Engineer: This site mixes greasy side chains with charged ones, spread across helices and loops. How does a nanobody cover the nonpolar patches without burying a charge that has no partner?

Analyst: That is the problem posed by this phage tail assembly chaperone from Aeromonas, possibly a single domain of it. Every structure and outcome here reflects a computed prediction, not a bench measurement.

Engineer: The target sequence is: MNNIDWSQKITPSMRAAEIAKSVRALRDSKLSESGWLVERHRDELEHLTSTALSAEQYVELQAYRQQLRDWPEQPGWPNIEMPSPPDWLALLLK

The starting nanobody is: QVQLQESGGGLVQAGGSLRLSCAASGNIFNIIEMGWYRQAPGKEREFVASIFSLGGTYYADSVKGRFTISRDNAKNTVYLQMNSLKPEDTAVYYCAVLVYTGSGDFPFQDYWGQGTQVTVSS

Predicted complex (target, then binder):
């Protein structure tokens, strides 16, 4: 197969802009799907109840979410790897 | 892995219409772009139309105003409505998708269908 190059069929800048929008939307969905865990943890702490996430897990969650927020600002974006969630989060959100 | 199943090709008189469908299955959550390409005998495969996950659509100049691409997100299916068909539209039409894989040096992967024949008689 002699591929038609995906990057060359509309103007390169138009296609790049569409791809960037879509990849940002994928990032936004990762923030959205994990946000309830932040809200629950903060609510649990405010009410002085035991927390479902350990303090270490909560730190990892917040670090992951910050990596997601910073990701579109990294050199080479969107052509770079998306930040990976901590393993326990990946299993939980399955 | 994304699997694509095309349908809707056939024989039609010039001036007629056909609608192509392409159903995507498998790991479909990160599809960025779905589109149609065509290849006539002895010619290079060429872009026809594409639709991006957020709704942007693009067409080759040769089909603008005659072809319409659309997507049914519930069915993960892309359609190509082909109106005012001309003999020069005769080709094998291929569905293709671009997926964001999120890993590796180039975190995108394309997948292609097997193609469906469209023949426009004069």
């Amino acid at each position: 197969m002699n591929n038609i190059d995906w990057s060359q069929k509309i103007t390169p800048s138009m296609r790049a802009a569409e791809i960037a929008k879509s990849v940002r939307a994928l990032r936004d969905s990762k923030l959205s799907e994990s946000g309830w865990l932040v809200e629950r943890h903060r609510d649990e702490l405010e009410h002085l109840t035991s927390t479902a996430l350990s303090a270490e897990q909560y730190v990892e969650l917040q670090a992951y979410r910050q990596q997601l927020r910073d990701w579109p600002e990294q050199p080479g974006w969107p052509n770079i790897e998306m930040p990976s969630p901590p393993d326990w989060l990946a299993l939980l959100l399955k | 892995q994304v699997q694509l199943q095309e349908s809707g090709g056939g024989l039609v008189q010039a001036g007629g219409s056909l609608r192509l469908s392409c159903a995507a299955s498998g790991n479909i959550f990160n599809i960025i772009e779905m589109g149609w390409y065509r290849q006539a005998p002895g010619k290079e495969r060429e872009f026809v139309a594409s639709i991006f996950s957020l709704g942007g659509t693009y067409y080759a100049d040769s089909v603008k105003g005659r072809f319409t691409i659309s997507r049914d997100n519930a069915k993960n299916t892309v359609y190509l409505q082909m109106n005012s068909l001309k003999p020069e539209d005769t080709a094998v039409y291929y569905c293709a998708v671009l997926v964001y894989t999120g890993s590796g040096d180039f975190p995108f992967q394309d997948y292609w269908g097997q193609g469906t024949q469209v023949t426009v008689s004069s």

Numbering is sequential along each chain, not by an antibody scheme. Mutations are always in the binder, and each round modifies the incumbent, the best design so far.

First, S53 in CDR2 hydrogen-bonds to target S22. Would S53->A leave the binder binding any differently?

Analyst: No, essentially no differently in the prediction, so the starting design stays. Alanine only grazes target S22, suggesting that hydrogen bond is dispensable.

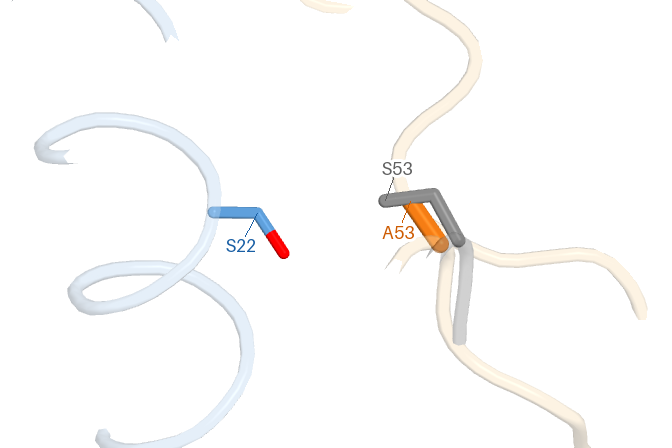
S53->A beside target S22, with the old binder overlaid on the new pose, the old side chain gray, the new orange and target residues blue. These views use one predicted model apiece and draw its polar contacts as dashes; the description keeps to bonds found in a majority of the models.

Engineer: E33 in CDR1 forms a salt bridge with target R15. If I introduce E33->W, does binding go down?

Analyst: Yes, predicted binding drops sharply, and no reliable pose emerges. Tryptophan probably leaves the arginine without its countercharge while crowding the site.

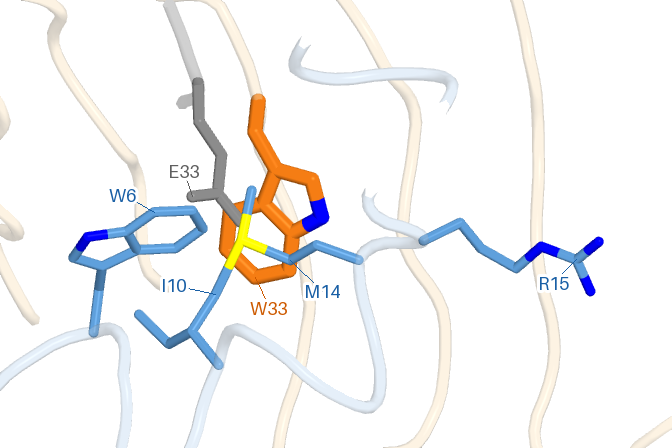
E33->W with target W6, I10, M14 and R15.

Engineer: F52 in CDR2 rests against target I10, R15 and E18. In CDR3, V97 has no steady contact, and G102 hydrogen-bonds to target M82, backbone to backbone. Would you expect F52->I, V97->A and G102->F together to help engagement?

Analyst: No, they should hinder it severely. The placement becomes uncertain. Losing a flat ring or a flexible glycine could matter, but the mutations can't be separated.

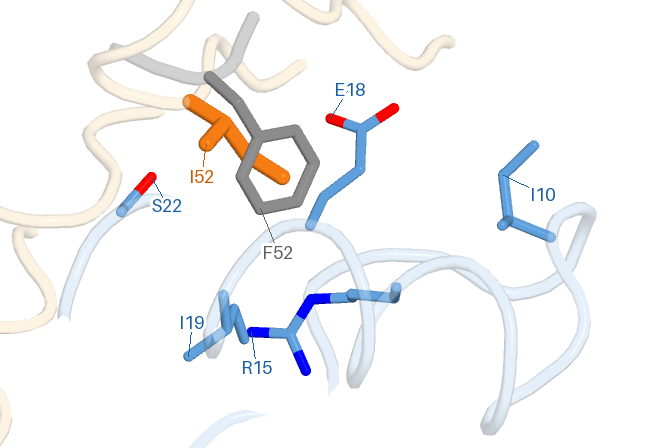
F52->I with target I10, R15, E18, I19 and S22.

Engineer: L54 in CDR2 lies against target K21, S22 and A25. What does L54->M do to the strength of the complex?

Analyst: Nothing notable is predicted. Methionine reaches the same residues, apparently an equivalent nonpolar cover.

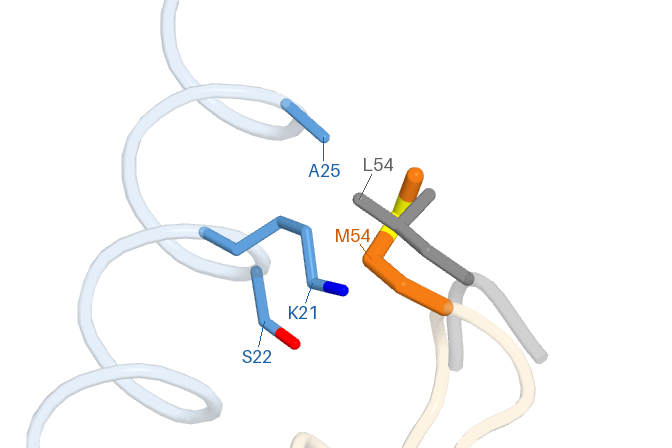
L54->M with target K21, S22 and A25.

Engineer: Take E33->L, F52->I and L54->S, changing the partners of target R15, I10 and A25, among others. Where does that variant stand against the incumbent?

Analyst: Far behind in predicted binding, with no trustworthy pose. It repeats two suspects, loss of the acid and loss of the ring, without isolating either.

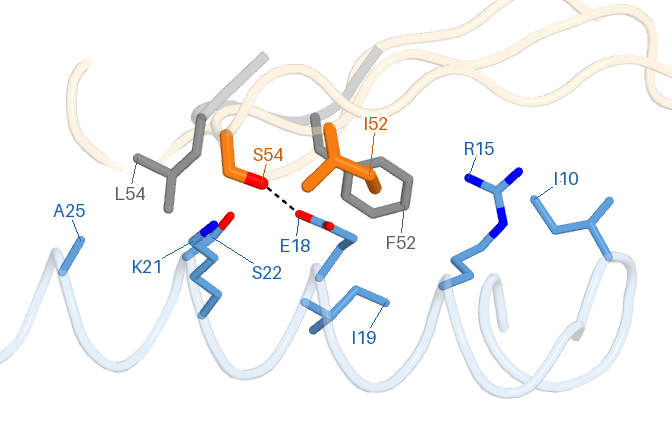
F52->I and L54->S with target I10, R15, E18, I19, K21, S22 and A25.

Engineer: Would L54->A alone, trimming the side chain over target K21, S22 and A25, change binding?

Analyst: No, predicted binding is about the same. Alanine gives up target A25 but still meets K21 and S22, adding a backbone hydrogen bond to S22. Bulk seems optional here.

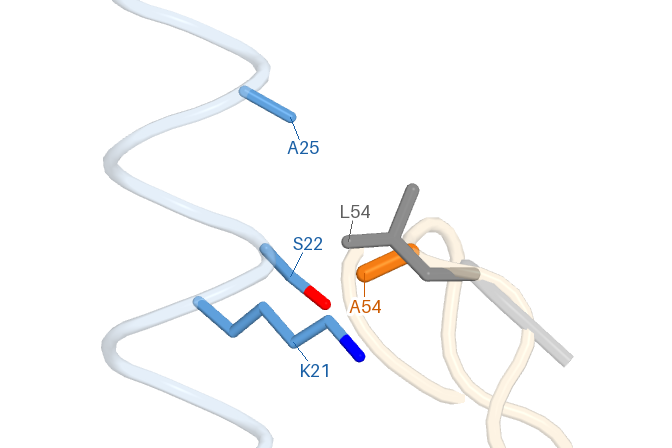
L54->A with target K21, S22 and A25.

Engineer: L54 covers that same patch, G56 in CDR2 skims target E18, and P107 in CDR3 sits against target N79 and I80. If I introduce L54->N, G56->L and P107->L, does binding go down?

Analyst: Yes, it drops in the prediction. N54 leaves its patch and, like L56, only brushes target E18. L107 adds target E81, but F52 loses target R15. A disturbed CDR2 is a plausible cause, though no single mutation can be blamed.

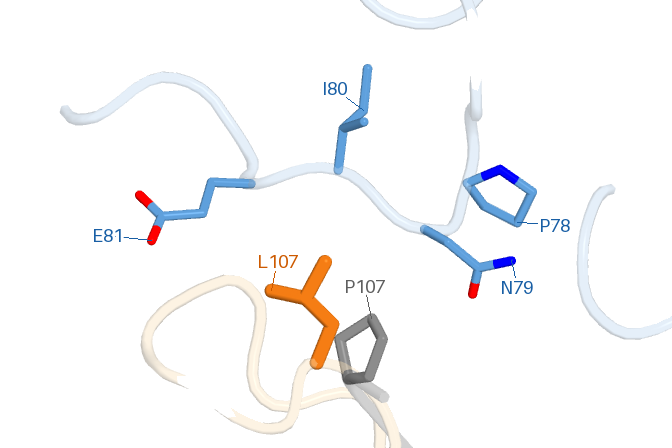
P107->L with target P78, N79, I80 and E81.

Engineer: With glycine hardly reaching target E18, would you expect G56->S alone to help?

Analyst: Yes, it should help, and this becomes the incumbent. Serine hydrogen-bonds to target E18, and a small donor suits a carboxylate, which likely explains the gain. Elsewhere, framework F47 meets target W6, while binder K64 comes near the like-charged target K9.

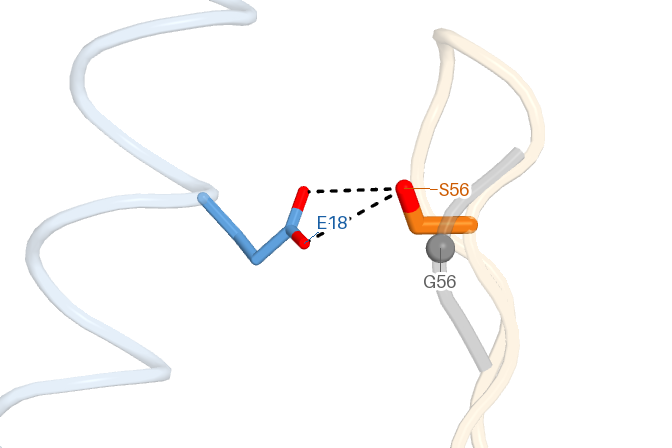
G56->S with target E18.

Engineer: In CDR3, Y100 contacts target V23, L26, W71 and M82 and hydrogen-bonds to the I80 backbone. G104 starts out with a backbone hydrogen bond to target E81, and L54 lies by target K21. What do L54->D, Y100->N and G104->E do to the complex?

Analyst: They weaken it greatly in the model, leaving no dependable pose. Stripping a ring from a nonpolar pocket could do that, as could placing an acid near target E81.

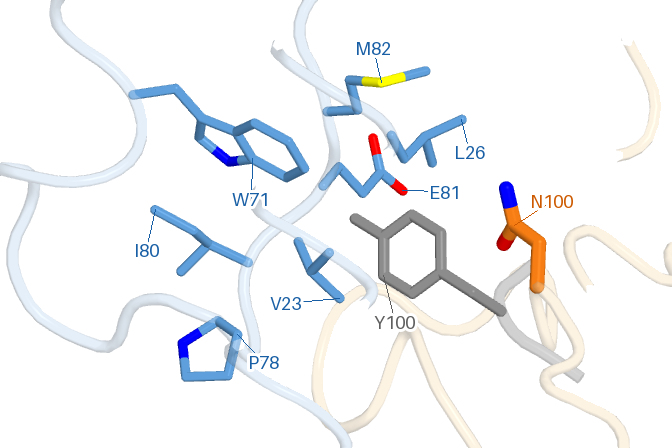
Y100->N with target V23, L26, W71, P78, I80, E81 and M82.

Engineer: D105 in CDR3 makes only glancing contact with target N79. Where does D105->H stand?

Analyst: Level with the incumbent in predicted binding. Histidine stays just as peripheral.

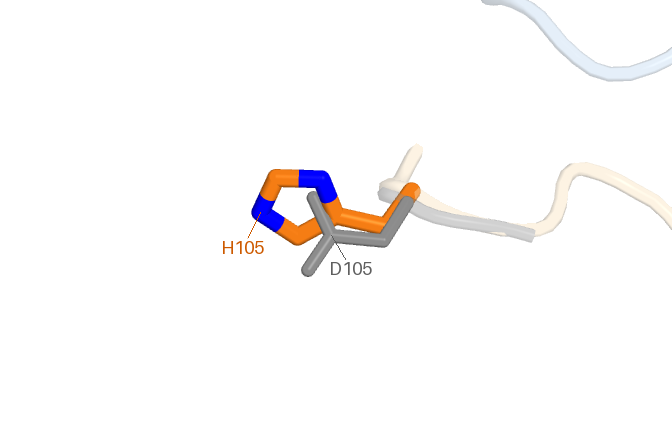
D105->H, with no target residue near enough to draw.

Engineer: Would D105->N, neutralizing that acid at the edge of target N79, bind any differently?

Analyst: No, the prediction is essentially unchanged, so the charge seems unimportant. The contact remains marginal, and framework Y37 and F47 lose target W6 at no evident cost.

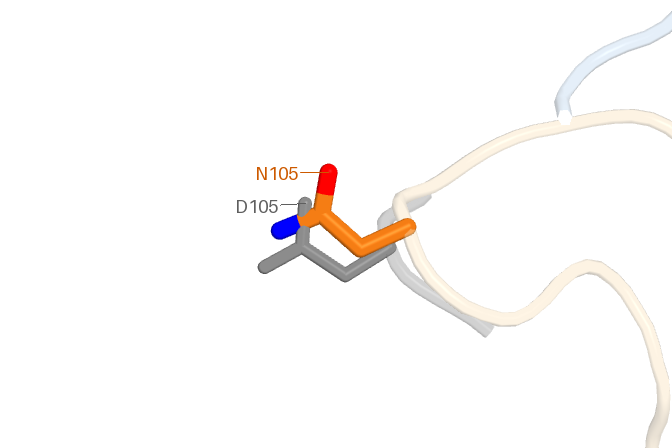
D105->N, with no target residue in drawing range.

Engineer: Going back to their original partners, F52 meets target I10, R15 and E18, S53 bonds to target S22, and G104 to target E81. If I introduce F52->M, S53->T and G104->H, does binding go down?

Analyst: Yes, predicted binding falls steeply, and the pose is unresolved. Every variant lacking F52 has fared this badly, but each carries other mutations too.

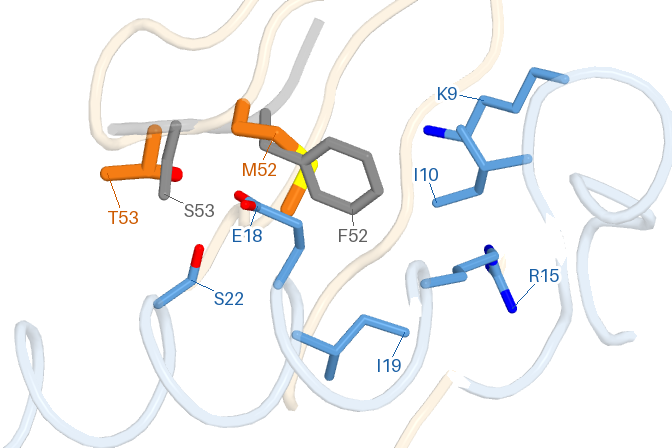
F52->M and S53->T with target K9, I10, R15, E18, I19 and S22.

Engineer: F108 in CDR3 touches target I19, V23, P78 and N79, P107 adjoins target N79 and I80, and L54 covers target K21, S22 and A25. Would you expect L54->A, P107->R and F108->L to help?

Analyst: No, predicted engagement seems unaffected. A54 behaves as before, and R107 keeps only target N79. L108 retains target P78 and gains a backbone hydrogen bond to N79. In CDR1, F29 picks up target M82 and I32 trades target S22 for V23, so gains may offset losses.

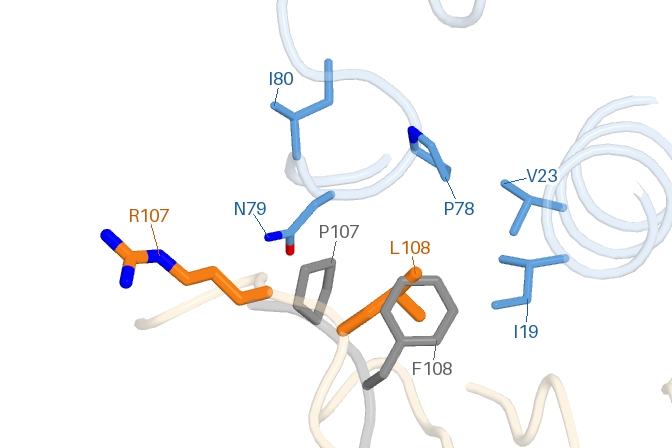
F108->L and P107->R with target I19, V23, P78, N79 and I80.

Engineer: S103 in CDR3 now only skirts target E81. What does S103->H do to the complex?

Analyst: Nothing notable is computed. Histidine hardly engages target E81 either, and the framework contacts with target W6 again vanish.

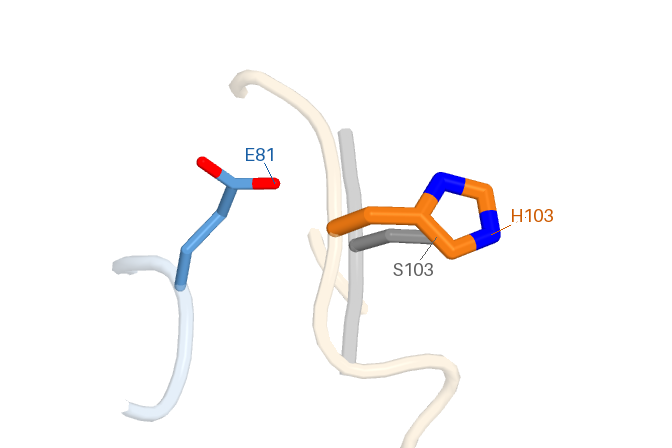
S103->H with target E81.

Engineer: Y58 in CDR2 lies against target K9, I10, M14 and E18, hydrogen-bonding to E18. F108 spans target I19, V23, P78 and N79, while its neighbor Q109 has no lasting contact. Where does a variant with Y58->F, F108->I and Q109->Y stand?

Analyst: Ahead in predicted binding, so all three carry forward. F58 keeps target I10, M14 and E18 without the hydrogen bond. I108 leaves target I19 and V23, keeps P78 and N79, and gains a backbone hydrogen bond to N79. Y109 still has no steady partner, and the framework loses target I4 and W6. The contacts don't settle the cause, especially since L108 made a similar bond in a variant that only tied.

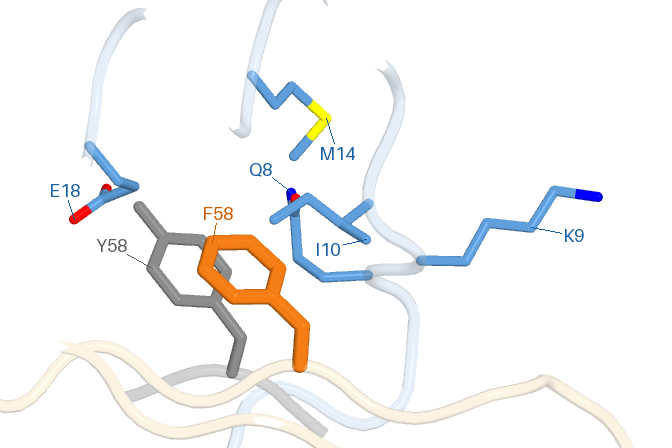
Y58->F with target Q8, K9, I10, M14 and E18.

Engineer: Y100 nestles among target V23, L26, W71 and M82, now hydrogen-bonding to the backbones of both I80 and M82. Would Y100->V change binding?

Analyst: Yes, it is predicted to bind more weakly. Valine merely brushes target L26, and I108 loses target N79. New contacts, including a salt bridge from binder D110 to target R15, don't compensate. Being nonpolar appears insufficient without tyrosine's reach and hydrogen bonding.

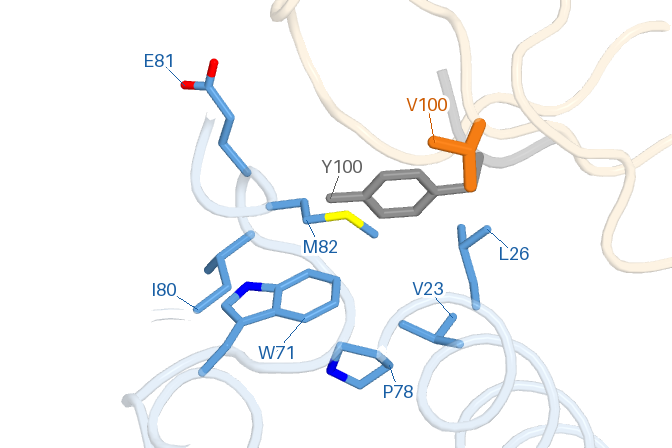
Y100->V with target V23, L26, W71, P78, I80, E81 and M82.

Engineer: N30 in CDR1 leans on target L26. If I introduce N30->Y, does binding go down?

Analyst: No, predicted binding goes up, making this the incumbent. Tyrosine covers target S22 and L26 and hydrogen-bonds to the S22 backbone. I32 gains target V23, though F52 loses target R15. A ring probably suits the leucine better than a small polar amide does.

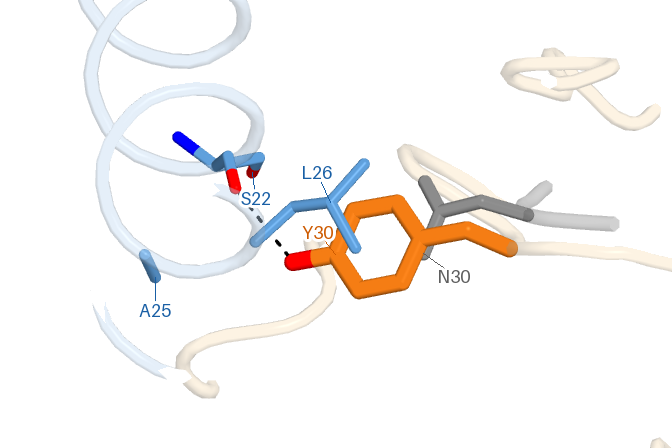
N30->Y with target S22, A25 and L26.

Engineer: Would you expect Y30->F, removing the hydroxyl at the target S22 backbone, to help?

Analyst: No, engagement seems unaffected in the model, so tyrosine stays. Phenylalanine still covers target S22 and L26, suggesting the ring matters more than the hydrogen bond.

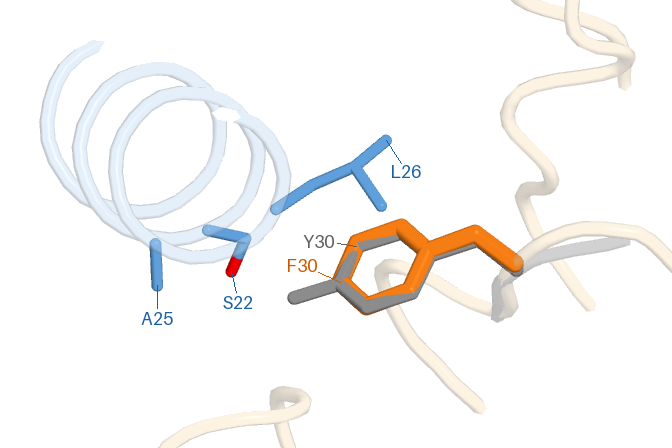
Y30->F with target S22, A25 and L26.

Engineer: S103 remains on the fringe of target E81. What does S103->E do to the complex?

Analyst: Nothing notable is predicted. Glutamate makes no steady contact, perhaps avoiding the like charge by facing solvent.

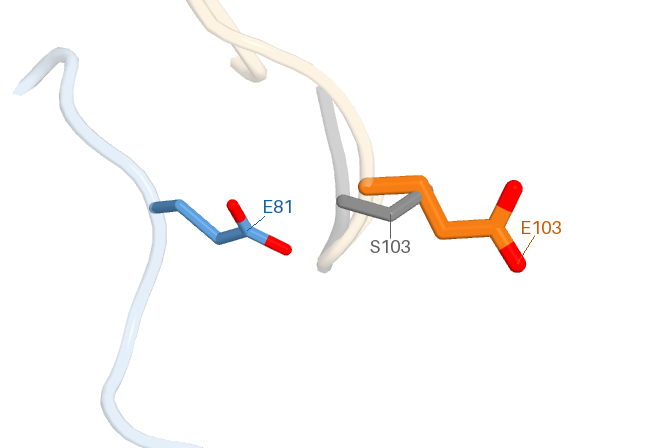
S103->E with target E81.

Engineer: Which design is best overall?

Analyst: The one carrying N30->Y, G56->S, Y58->F, F108->I and Q109->Y. It is predicted to bind far better than the start, with a confidently modelled interface.

Its sequence is: QVQLQESGGGLVQAGGSLRLSCAASGNIFYIIEMGWYRQAPGKEREFVASIFSLGSTFYADSVKGRFTISRDNAKNTVYLQMNSLKPEDTAVYYCAVLVYTGSGDFPIYDYWGQGTQVTVSS

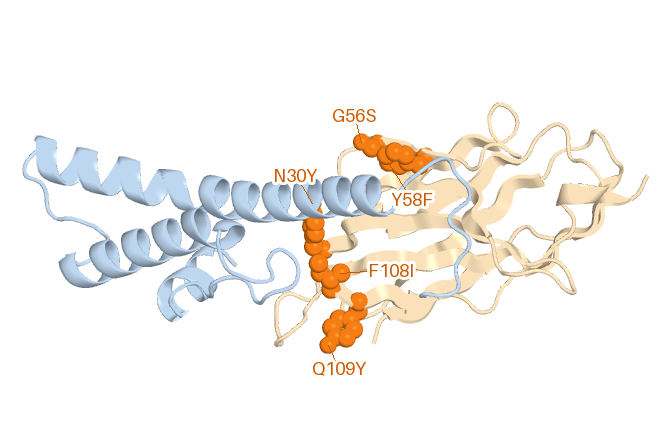
The whole final complex, target pale blue and binder pale orange, with side chains that differ from the start as orange spheres.

Engineer: So what does this target want from a binder?

Analyst: The predictions favor rings over its nonpolar patches and polar partners for its charges. That means tyrosine at binder position 100, among target V23, L26, W71 and M82, and tyrosine or phenylalanine at 30, over target S22 and L26. They favor an acid at 33 for target R15 and a small hydrogen-bond donor at 56 for target E18.

F52 and F58 cover the area around target I10, and I108 meets the target loop at P78 and N79, though none is tested alone. Binder positions 53, 103 and 105 tolerate the single mutations tried, and 54 accepts leucine, methionine or alanine.

Avoid shrinking Y100 or swapping E33 for a bulky nonpolar residue. Be wary of replacing F52, G102 or G104, or making 54 polar, since those changes appear only in combinations predicted to weaken binding.